# Designing a minibinder against a cupin from Marinigracilibium pacificum

Target, the cupin: MHRNDKYSEMSKGTVLILDKIVEYTSSAVNKKTIIKKNTGNITAISFDRGEELTQNSLPFDTFIQVMDGKTEVTIDKKSSKLLKGEAIIIPAHSLYTIKASDERCKIIAIIIKSGYENLSLN

Starting binder: HLDFASPQDERKYLAFYSYFTNEIRSYRRKLRAVRAAGDGAAELEEAANLEYNLRLEEEDLEHFLSVIRRKAQ

Predicted starting complex, target first:
């Protein structure tokens, strides 16, 4: 069943144009699930100018790549500006903000749900 | 009772546990809201998608806990 619900995965085997997966909405942040599995997820996110997303510390690394426009990613109070085609890895257990300060932007966010296998118990 | 090798290991465990349980709680809340909004075709379809995602997160928590239990043995 092919649905436009933002929680449903996109159709497999069909060519995707990454910066067309989500649309911009005035004064809003939009999200669209591309892949969602137990082991990870891929989400497309659009930010109108001035919009931001602040995330509490996740226990997983998050890979962010800019597909359109530009954005400012702040990780534990250190800011990086990313242009189209640039990417950054947000470390697990970091606080971060993704903000479209000067220009609207679209990103792809990838989370790999791993790391708890490394916990040590006595 | 889990006996972690360090306080850092315990904090990471709690962060993982909190992540999975918060996701489950969030999907349960959304599911309740959609069901309360009605039983039209759109609401039923959205509820089915939310139920699928909720089950994925529940399985994720279960897998996480199983990995931790094996380490405690």
């Amino acid at each position: 069943m092919h649905r436009n619900d933002k929680y449903s995965e996109m159709s497999k085997g069909t060519v995707l144009i990454l910066d067309k997966i989500v649309e911009y909405t005035s004064s809003a942040v939009n999200k669209k699930t591309i892949i969602k599995k137990n082991t990870g997820n891929i989400t497309a996110i659009s930010f109108d100018r001035g919009e931001e997303l602040t995330q509490n510390s996740l226990p997983f690394d998050t890979f962010i790549q800019v597909m359109d426009g530009k954005t400012e990613v702040t990780i534990d109070k250190k800011s990086s500006k990313l242009l189209k085609g640039e990417a950054i890895i947000i470390p697990a257990h970091s606080l971060y903000t993704i903000k479209a300060s000067d220009e609207r932007c679209k990103i792809i966010a990838i989370i790999i749900k791993s790391g708890y296998e490394n916990l040590s118990l006595n | 009772h889990l006996d972690f090798a360090s306080p850092q290991d315990e904090r990471k465990y709690l962060a993982f546990y909190s992540y999975f349980t918060n996701e489950i709680r969030s999907y349960r809340r959304k599911l309740r809201a959609v069901r309360a909004a009605g039983d039209g075709a759109a609401e039923l379809e959205e509820a089915a998608n939310l139920e699928y995602n909720l089950r994925l997160e529940e399985e994720d928590l279960e897998h996480f806990l199983s990995v931790i239990r094996r380490k405690a043995q």

The site combines the target's C-terminal tail (K113 to N122), a largely nonpolar patch (L58, P59 and F60, with H93 nearby) and a polar stretch (K36 to N38), with Y7 at the edge. The binder meets it with an N-terminal loop and two helices. All structures and outcomes here are computed predictions, with no experiment behind them.

Each trial is made on, and compared with, the working design, meaning the best so far. Changes are always to the binder.

## The target's tail and the margins of the site

Q: Trial 1 makes D9L and F64G. In helix 1, D9 hydrogen-bonds to the backbone of target S120; in helix 2, F64 rests on target Y116. Does the pair help, hurt or leave binding alone?

A: It hurts predicted binding badly and is discarded. The binder can no longer be placed confidently on the target. Leucine's side chain cannot hydrogen-bond, while glycine removes a ring and tends to destabilize helices, so either change could be responsible.

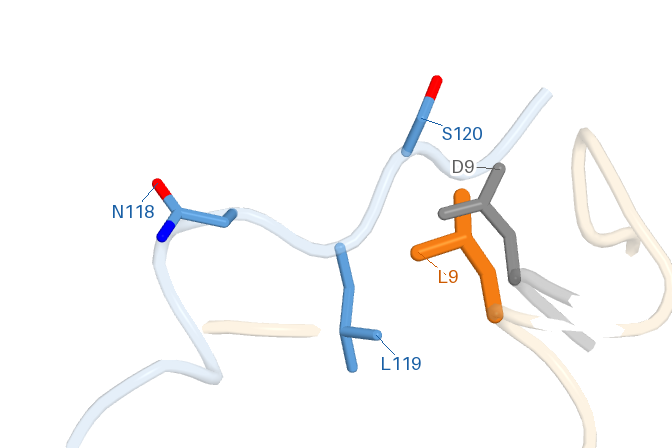
D9L near target N118, L119 and S120, with the old side chain gray, the new one orange and target residues blue. Throughout, dashed lines are the polar contacts of just the one model drawn; the description keeps to bonds found in a majority of the models.

Q: Trial 2 makes T21S, at a helix 1 position with no lasting target contact. Could this cost the binder some grip?

A: No, the predicted grip stays about as before, and T21 remains. Serine makes no lasting contact either, so the missing methyl group probably matters little.

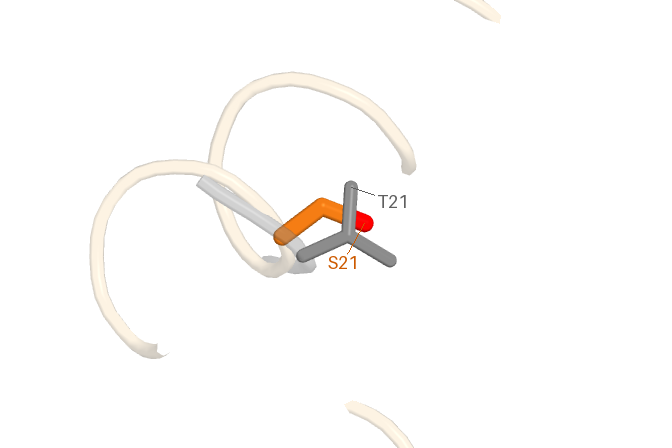
T21S, with no target residue near enough to draw.

Q: Trial 3 makes N49E in helix 2, where N49 only grazes target D5 and S8. Is binding gained or reduced?

A: Neither; predicted binding is about unchanged, and the change is not kept. E49 lies against target Y7, while binder K71 loses contact with target L121. This edge position seems to contribute little.

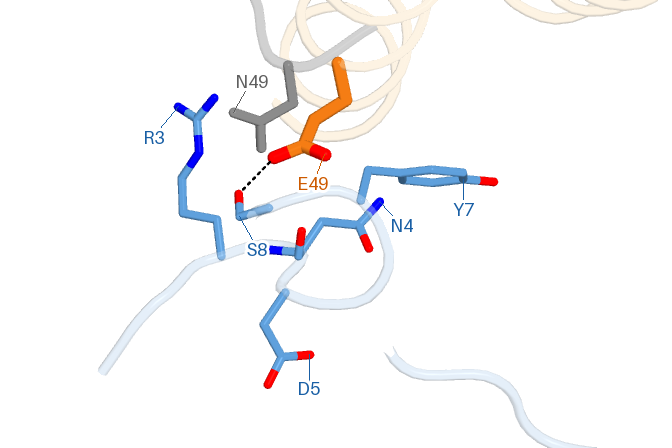
N49E beside target R3, N4, D5, Y7 and S8.

Q: Trial 4 makes F4Y in the binder's loop, where F4 leans on target L121. Is that bad news for binding?

A: Yes, predicted binding weakens, so F4 stays. Y4 still meets L121 and adds a hydrogen bond from its backbone to target N122. However, binder L2 leaves L121, and binder D9 loses its bond to the target's S120 backbone. The added hydroxyl may shift how the loop lies along the tail.

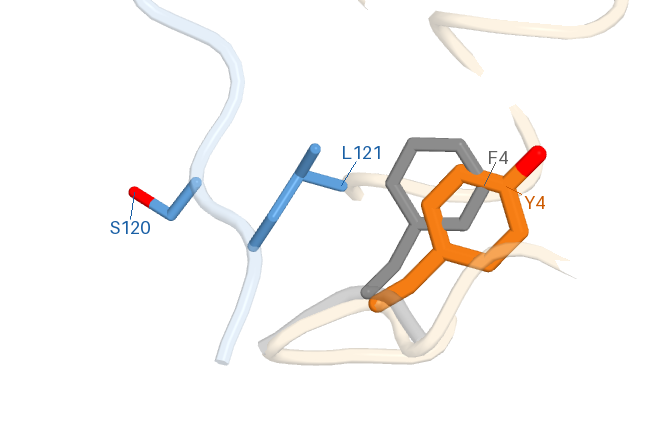
F4Y with target S120 and L121.

Q: Trial 5 makes D3G and L56V. Loop residue D3 lies against target N122 and hydrogen-bonds to it through both backbone and side chain; L56, in helix 2, touches target K36. Rate the pair: helps, hurts or neutral?

A: It hurts predicted binding and is dropped. G3 keeps only the backbone bond, V56 touches target K36 and K37, and binder L2 loses target L121. A floppier, less anchored loop is a plausible cause, though the valine's share cannot be separated.

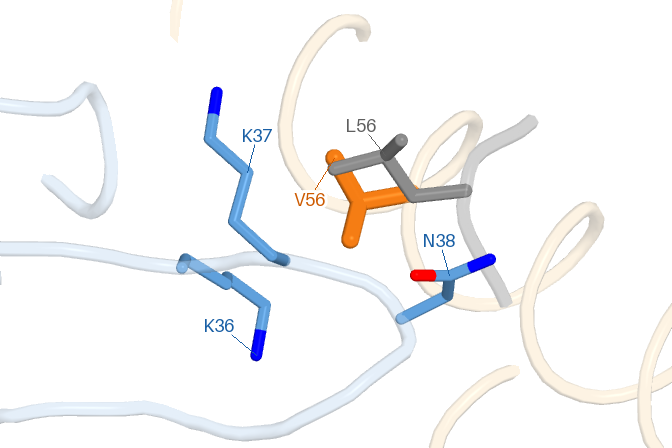
L56V next to target K36, K37 and N38.

## Helix 2 along the target's polar flank

Q: Trial 6 makes Y13F and N53D. Y13, in helix 1, brushes target L119; N53, in helix 2, hydrogen-bonds to the backbone of target Y7 and touches target K36. Could these changes loosen the grip?

A: No, the modelled grip is much the same, and neither is adopted. F13 settles on L119, and D53 bonds to target S8 while staying against K36. Binder N49 and I68 also reach target Y7 and L119, respectively. Extra contacts need not add up to a better design.

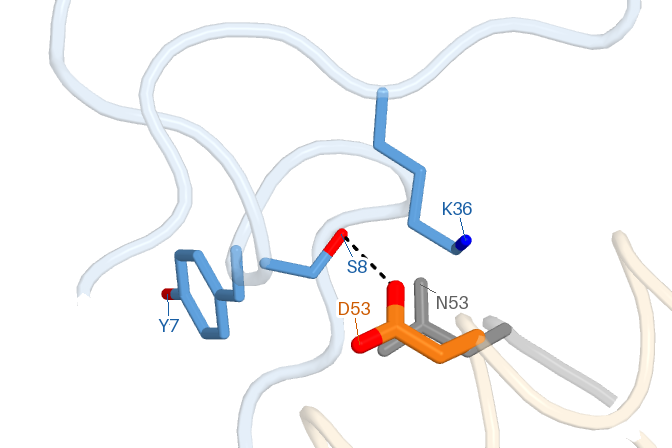
N53D among target Y7, S8 and K36.

Q: Trial 7 makes N53S, shortening the same neighbor of target Y7 and K36. Is binding gained or reduced?

A: Neither, by prediction, so N53 stays. Serine holds no stable contact with the target, which suggests that the asparagine's interactions are dispensable and agrees with the tolerance of aspartate here.

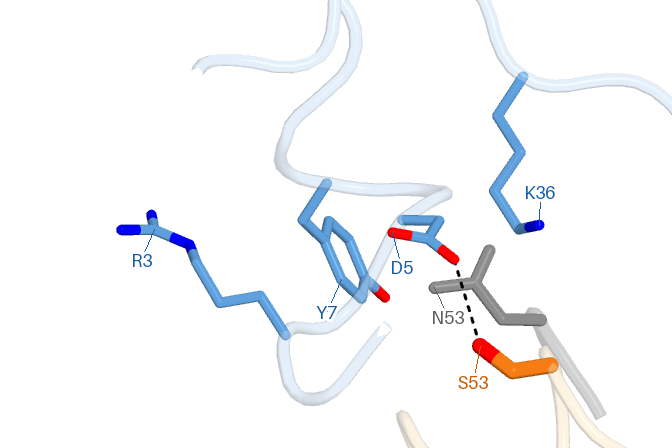
N53S with target R3, D5, Y7 and K36.

Q: Trial 8 makes E59L in helix 2, where E59 just reaches target N38. Does this spell trouble for binding?

A: No, the prediction is neither good nor bad, and the working design stands. L59 has no persistent target contact, and binder K71 slips off target L121. The glutamate probably offers little to lose at this stage.

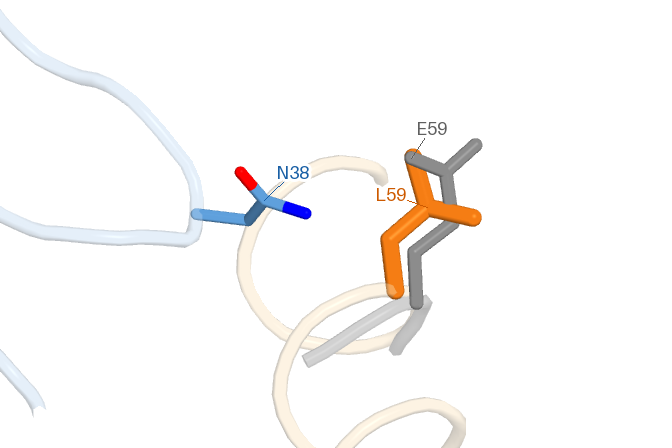
E59L near target N38.

Q: Trial 9 makes L50F in helix 2, where L50 sits against target Y7. Is the change helpful, harmful or neutral?

A: Neutral for predicted binding, and it is not kept. F50 sits against the same tyrosine, so an aromatic ring apparently offers nothing beyond what leucine supplies.

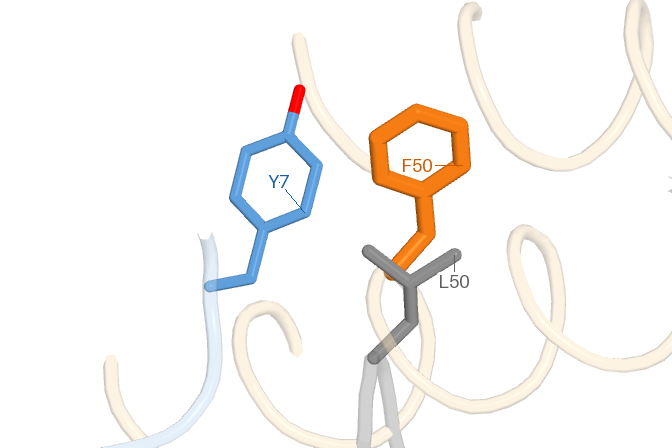
L50F beside target Y7.

Q: Trial 10 combines N49E and E59H. Binder N49 skims target D5 and S8, and binder E59 skims target N38. Could the pair cost some grip?

A: No, the computed grip holds about steady, and the working design is unchanged. E49 now touches target N4 and bonds to S8, H59 scarcely meets N38, and binder L56 loses target K36. E49 finds different partners than in trial 3, suggesting a loosely organized edge.

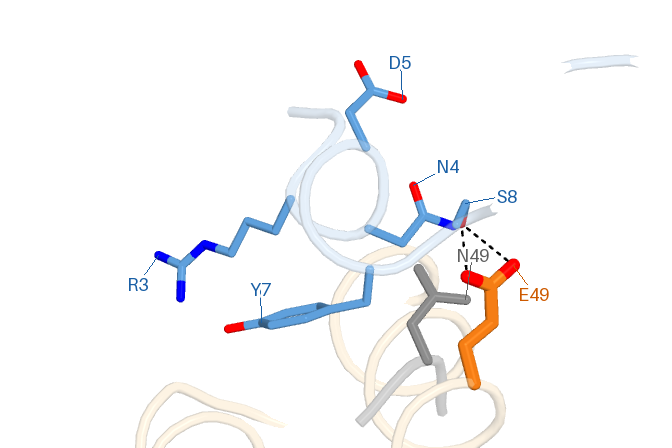
N49E near target R3, N4, D5, Y7 and S8.

## Around the target's K113 and H93

Q: Trial 11 makes E57D in helix 2, where E57 forms salt bridges with target K36 and K113. Is binding gained or reduced?

A: Neither; expected binding is about the same, and E57 stays. The shorter aspartate bridges only to K36, while binder Y27 and N53 come to rest on target Y7. Either those contacts compensate, or bridging both lysines is unnecessary.

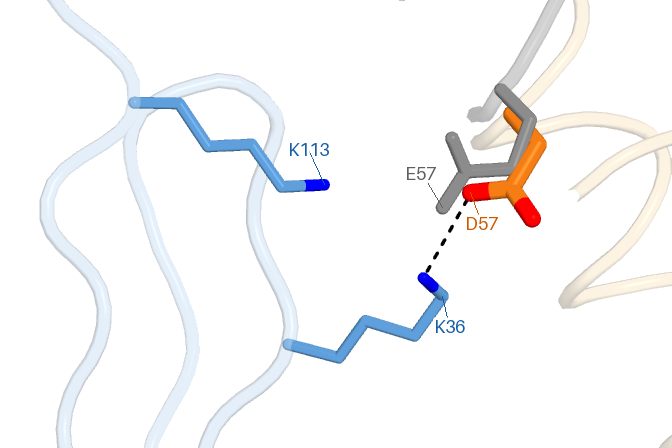
E57D with target K36 and K113.

Q: Trial 12 makes D9H and Y19V in helix 1. D9 bonds to the backbone of target S120, and Y19 lies across target L58, P59, F60 and K113. Is this bad news for binding?

A: Yes, predicted binding is far worse, and both changes are rejected. No reliable bound arrangement emerges. Valine is probably too short to cover the patch, and histidine may not reproduce aspartate's bond. Both trials that replace D9 fare very poorly, but each also removes an aromatic residue, so D9's own importance remains uncertain.

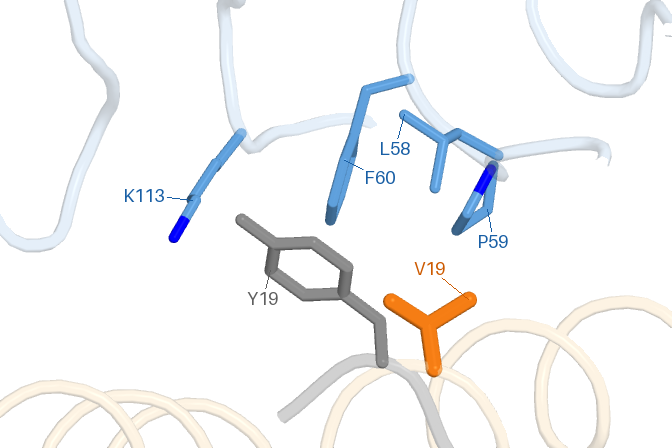
Y19V at target L58, P59, F60 and K113.

Q: Trial 13 makes D60N in helix 2, where D60 touches target N38 and forms a salt bridge with target K113. Rate it: helps, hurts or neutral?

A: It helps predicted binding, and D60N enters the working design. N60 gives up the salt bridge but stays against N38 and hydrogen-bonds to its backbone. Binder Y19 gains a hydrogen bond to K113, and binder L56 reaches N38. Meanwhile, binder L2, F16 and E57 lose their hold on target L121, L119 and K36, respectively.

Unlike a carboxylate, an amide can donate a hydrogen bond to a backbone carbonyl, and it costs less to remove from water. Those advantages may outweigh the lost charge pairing.

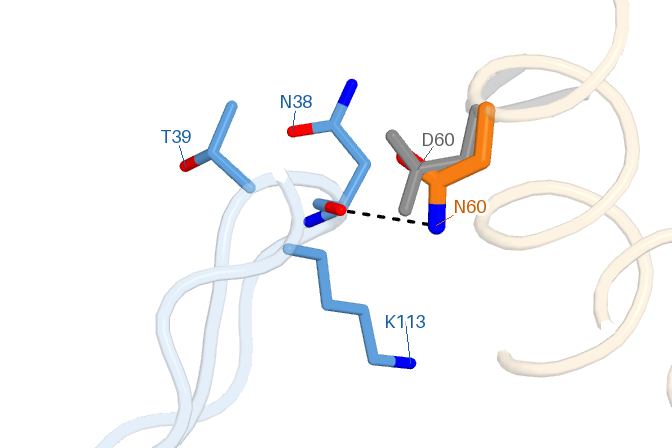
D60N beside target N38, T39 and K113.

Q: Trial 14 makes L2Y and K12Y. Loop residue L2 now only brushes target L121, and K12, in helix 1, touches target L119. Could the pair weaken the binder's grip?

A: No, the predicted grip tightens, and both changes are carried forward. Y2 rests on L121, and Y12 spans target H93 and L119. The broad rings probably cover these surfaces more fully, though neither change can be credited alone.

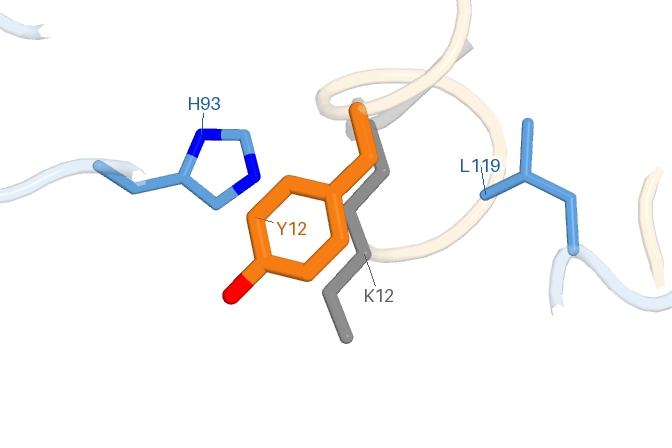
K12Y with target H93 and L119.

Q: Trial 15 makes L61F, at a helix 2 position with no sustained target contact. Is binding gained or reduced?

A: Gained, by prediction, and L61F joins the working design. F61 does not engage the target either, but binder E59 now lies against target N38, and binder N60 adds hydrogen bonds to target Y116 and the backbone of target K113. The larger side chain may adjust the binder's own packing and so position its neighbors better.

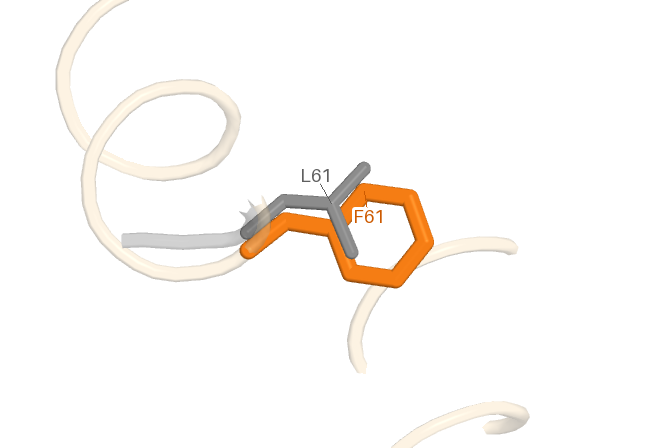
L61F, with no target residue within drawing range.

## The aromatic face of helix 1 and its surroundings

Q: Trial 16 makes Y12I and Y27R in helix 1. Y12 covers target H93 and L119, while Y27 grazes target K36. Are these changes bad news for binding?

A: Yes, predicted binding falls sharply, and both tyrosines stay. I12 keeps L119 but loses H93, and R27 puts a positive charge near that of K36. Binder D9 trades its bond to target S120 for contact with L119, binder F16 trades L119 for target S114, and binder Y19 no longer leans on target K113. Charge repulsion and reduced coverage may both contribute.

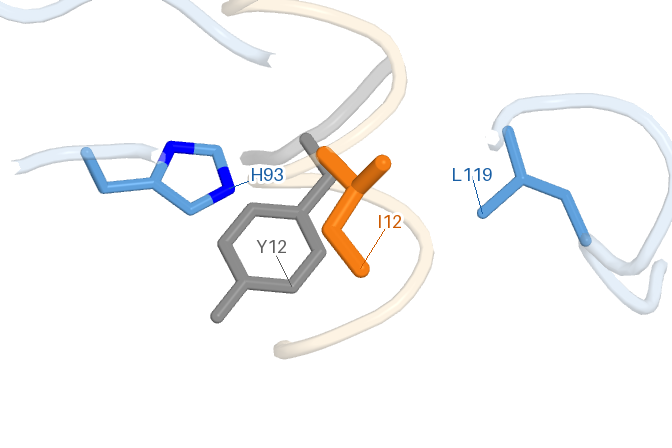
Y12I near target H93 and L119.

Q: Trial 17 makes F16H and F64Y. F16, in helix 1, nestles among target P59, F60, G115, Y116 and L119, and F64 also meets Y116. Does the pair help, hurt or make no difference?

A: It hurts modelled binding and is set aside. H16 retains P59, F60 and Y116 but loses G115 and L119. Y64 still meets Y116, while binder I68 loses L119. The smaller, more polar histidine probably suits this nonpolar pocket less well, although the hydroxyl on Y64 could also matter.

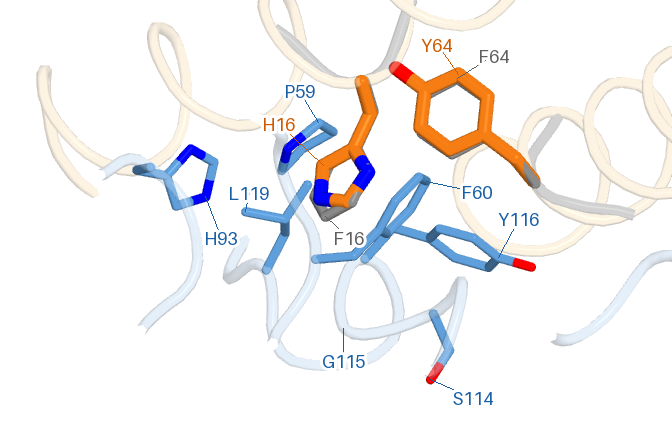
F16H and F64Y with target P59, F60, H93, S114, G115, Y116 and L119.

Q: Trial 18 makes A48I in helix 2, where A48 has no regular contact with the target. Could the extra bulk cost some grip?

A: No, the expected grip stays about as before, and A48 is retained. Isoleucine finds no steady partner on the target either, so its bulk presumably falls outside the interface.

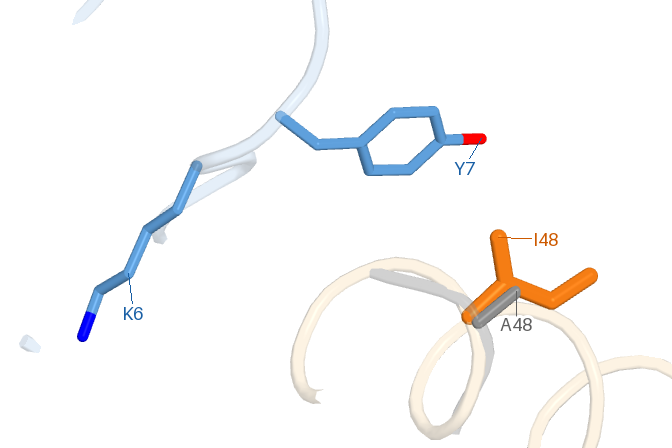
A48I with target K6 and Y7.

Q: Trial 19 makes F16A and E45D. F16 contacts target P59, F60, G115, Y116 and L119, whereas E45, in helix 2, has no lasting target partner. Is binding gained or reduced?

A: Predicted binding is greatly reduced, and neither change is kept. A16 only grazes P59, and D45 remains unengaged. Binder D9 touches L119 but loses its bond to the target's S120 backbone. An emptied pocket is the likeliest cause, consistent with the milder loss in the histidine trial, though E45D is not tested separately.

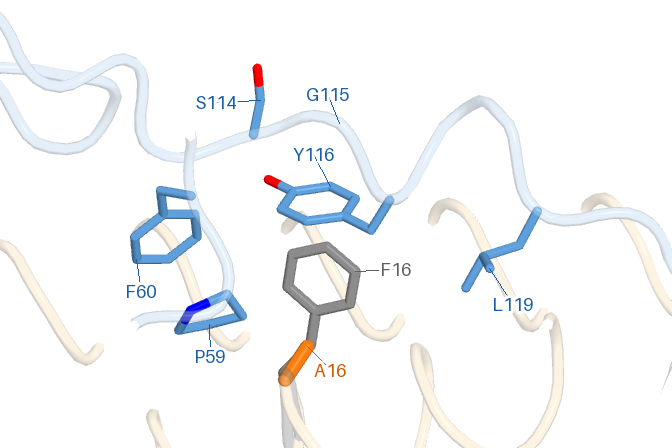
F16A among target P59, F60, S114, G115, Y116 and L119.

## The interface as a whole

The best design is the one from trial 15, carrying L2Y, K12Y, D60N and L61F. It is predicted to be far better than the starting binder, and its interface is modelled with confidence.

Final binder: HYDFASPQDERYYLAFYSYFTNEIRSYRRKLRAVRAAGDGAAELEEAANLEYNLRLEEENFEHFLSVIRRKAQ

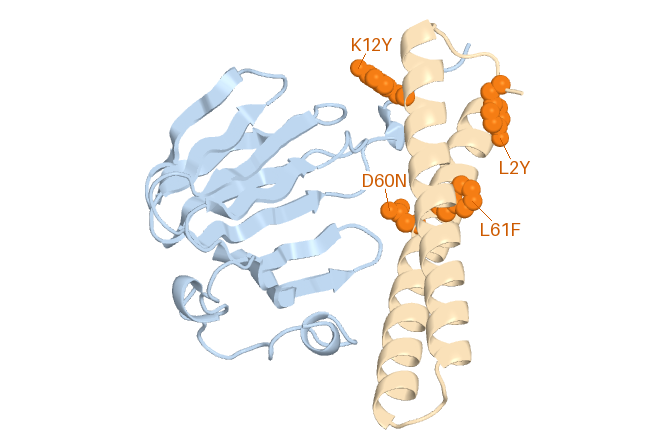
The final complex, with the target pale blue, the binder pale orange and the side chains that differ from the start as orange spheres.

The predictions favor a binder with a broad aromatic face: F16 in the pocket around target P59, F60 and Y116, Y19 and F20 beside it, F64 against target Y116, and Y12 across target H93 and L119. Along the tail, they favor binder Y2 and F4 on target L121, with binder D3 and D9 hydrogen-bonding to target N122 and S120. Binder K71 also bonds to the tail's backbone. Much of this evidence comes from paired changes, and F20 and K71 are never varied.

On helix 2, the predictions favor a neutral amide at position 60, able to bond to the target's backbone, and phenylalanine at 61, apparently as indirect support. The changes tried at binder positions 13, 21, 48, 49, 50, 53, 57 and 59 make little difference. The predictions argue against shrinking the aromatic residues at 12, 16, 19 or 64, making position 4 or 16 more polar, giving up the aspartates at 3 and 9, or placing a positive charge next to target K36.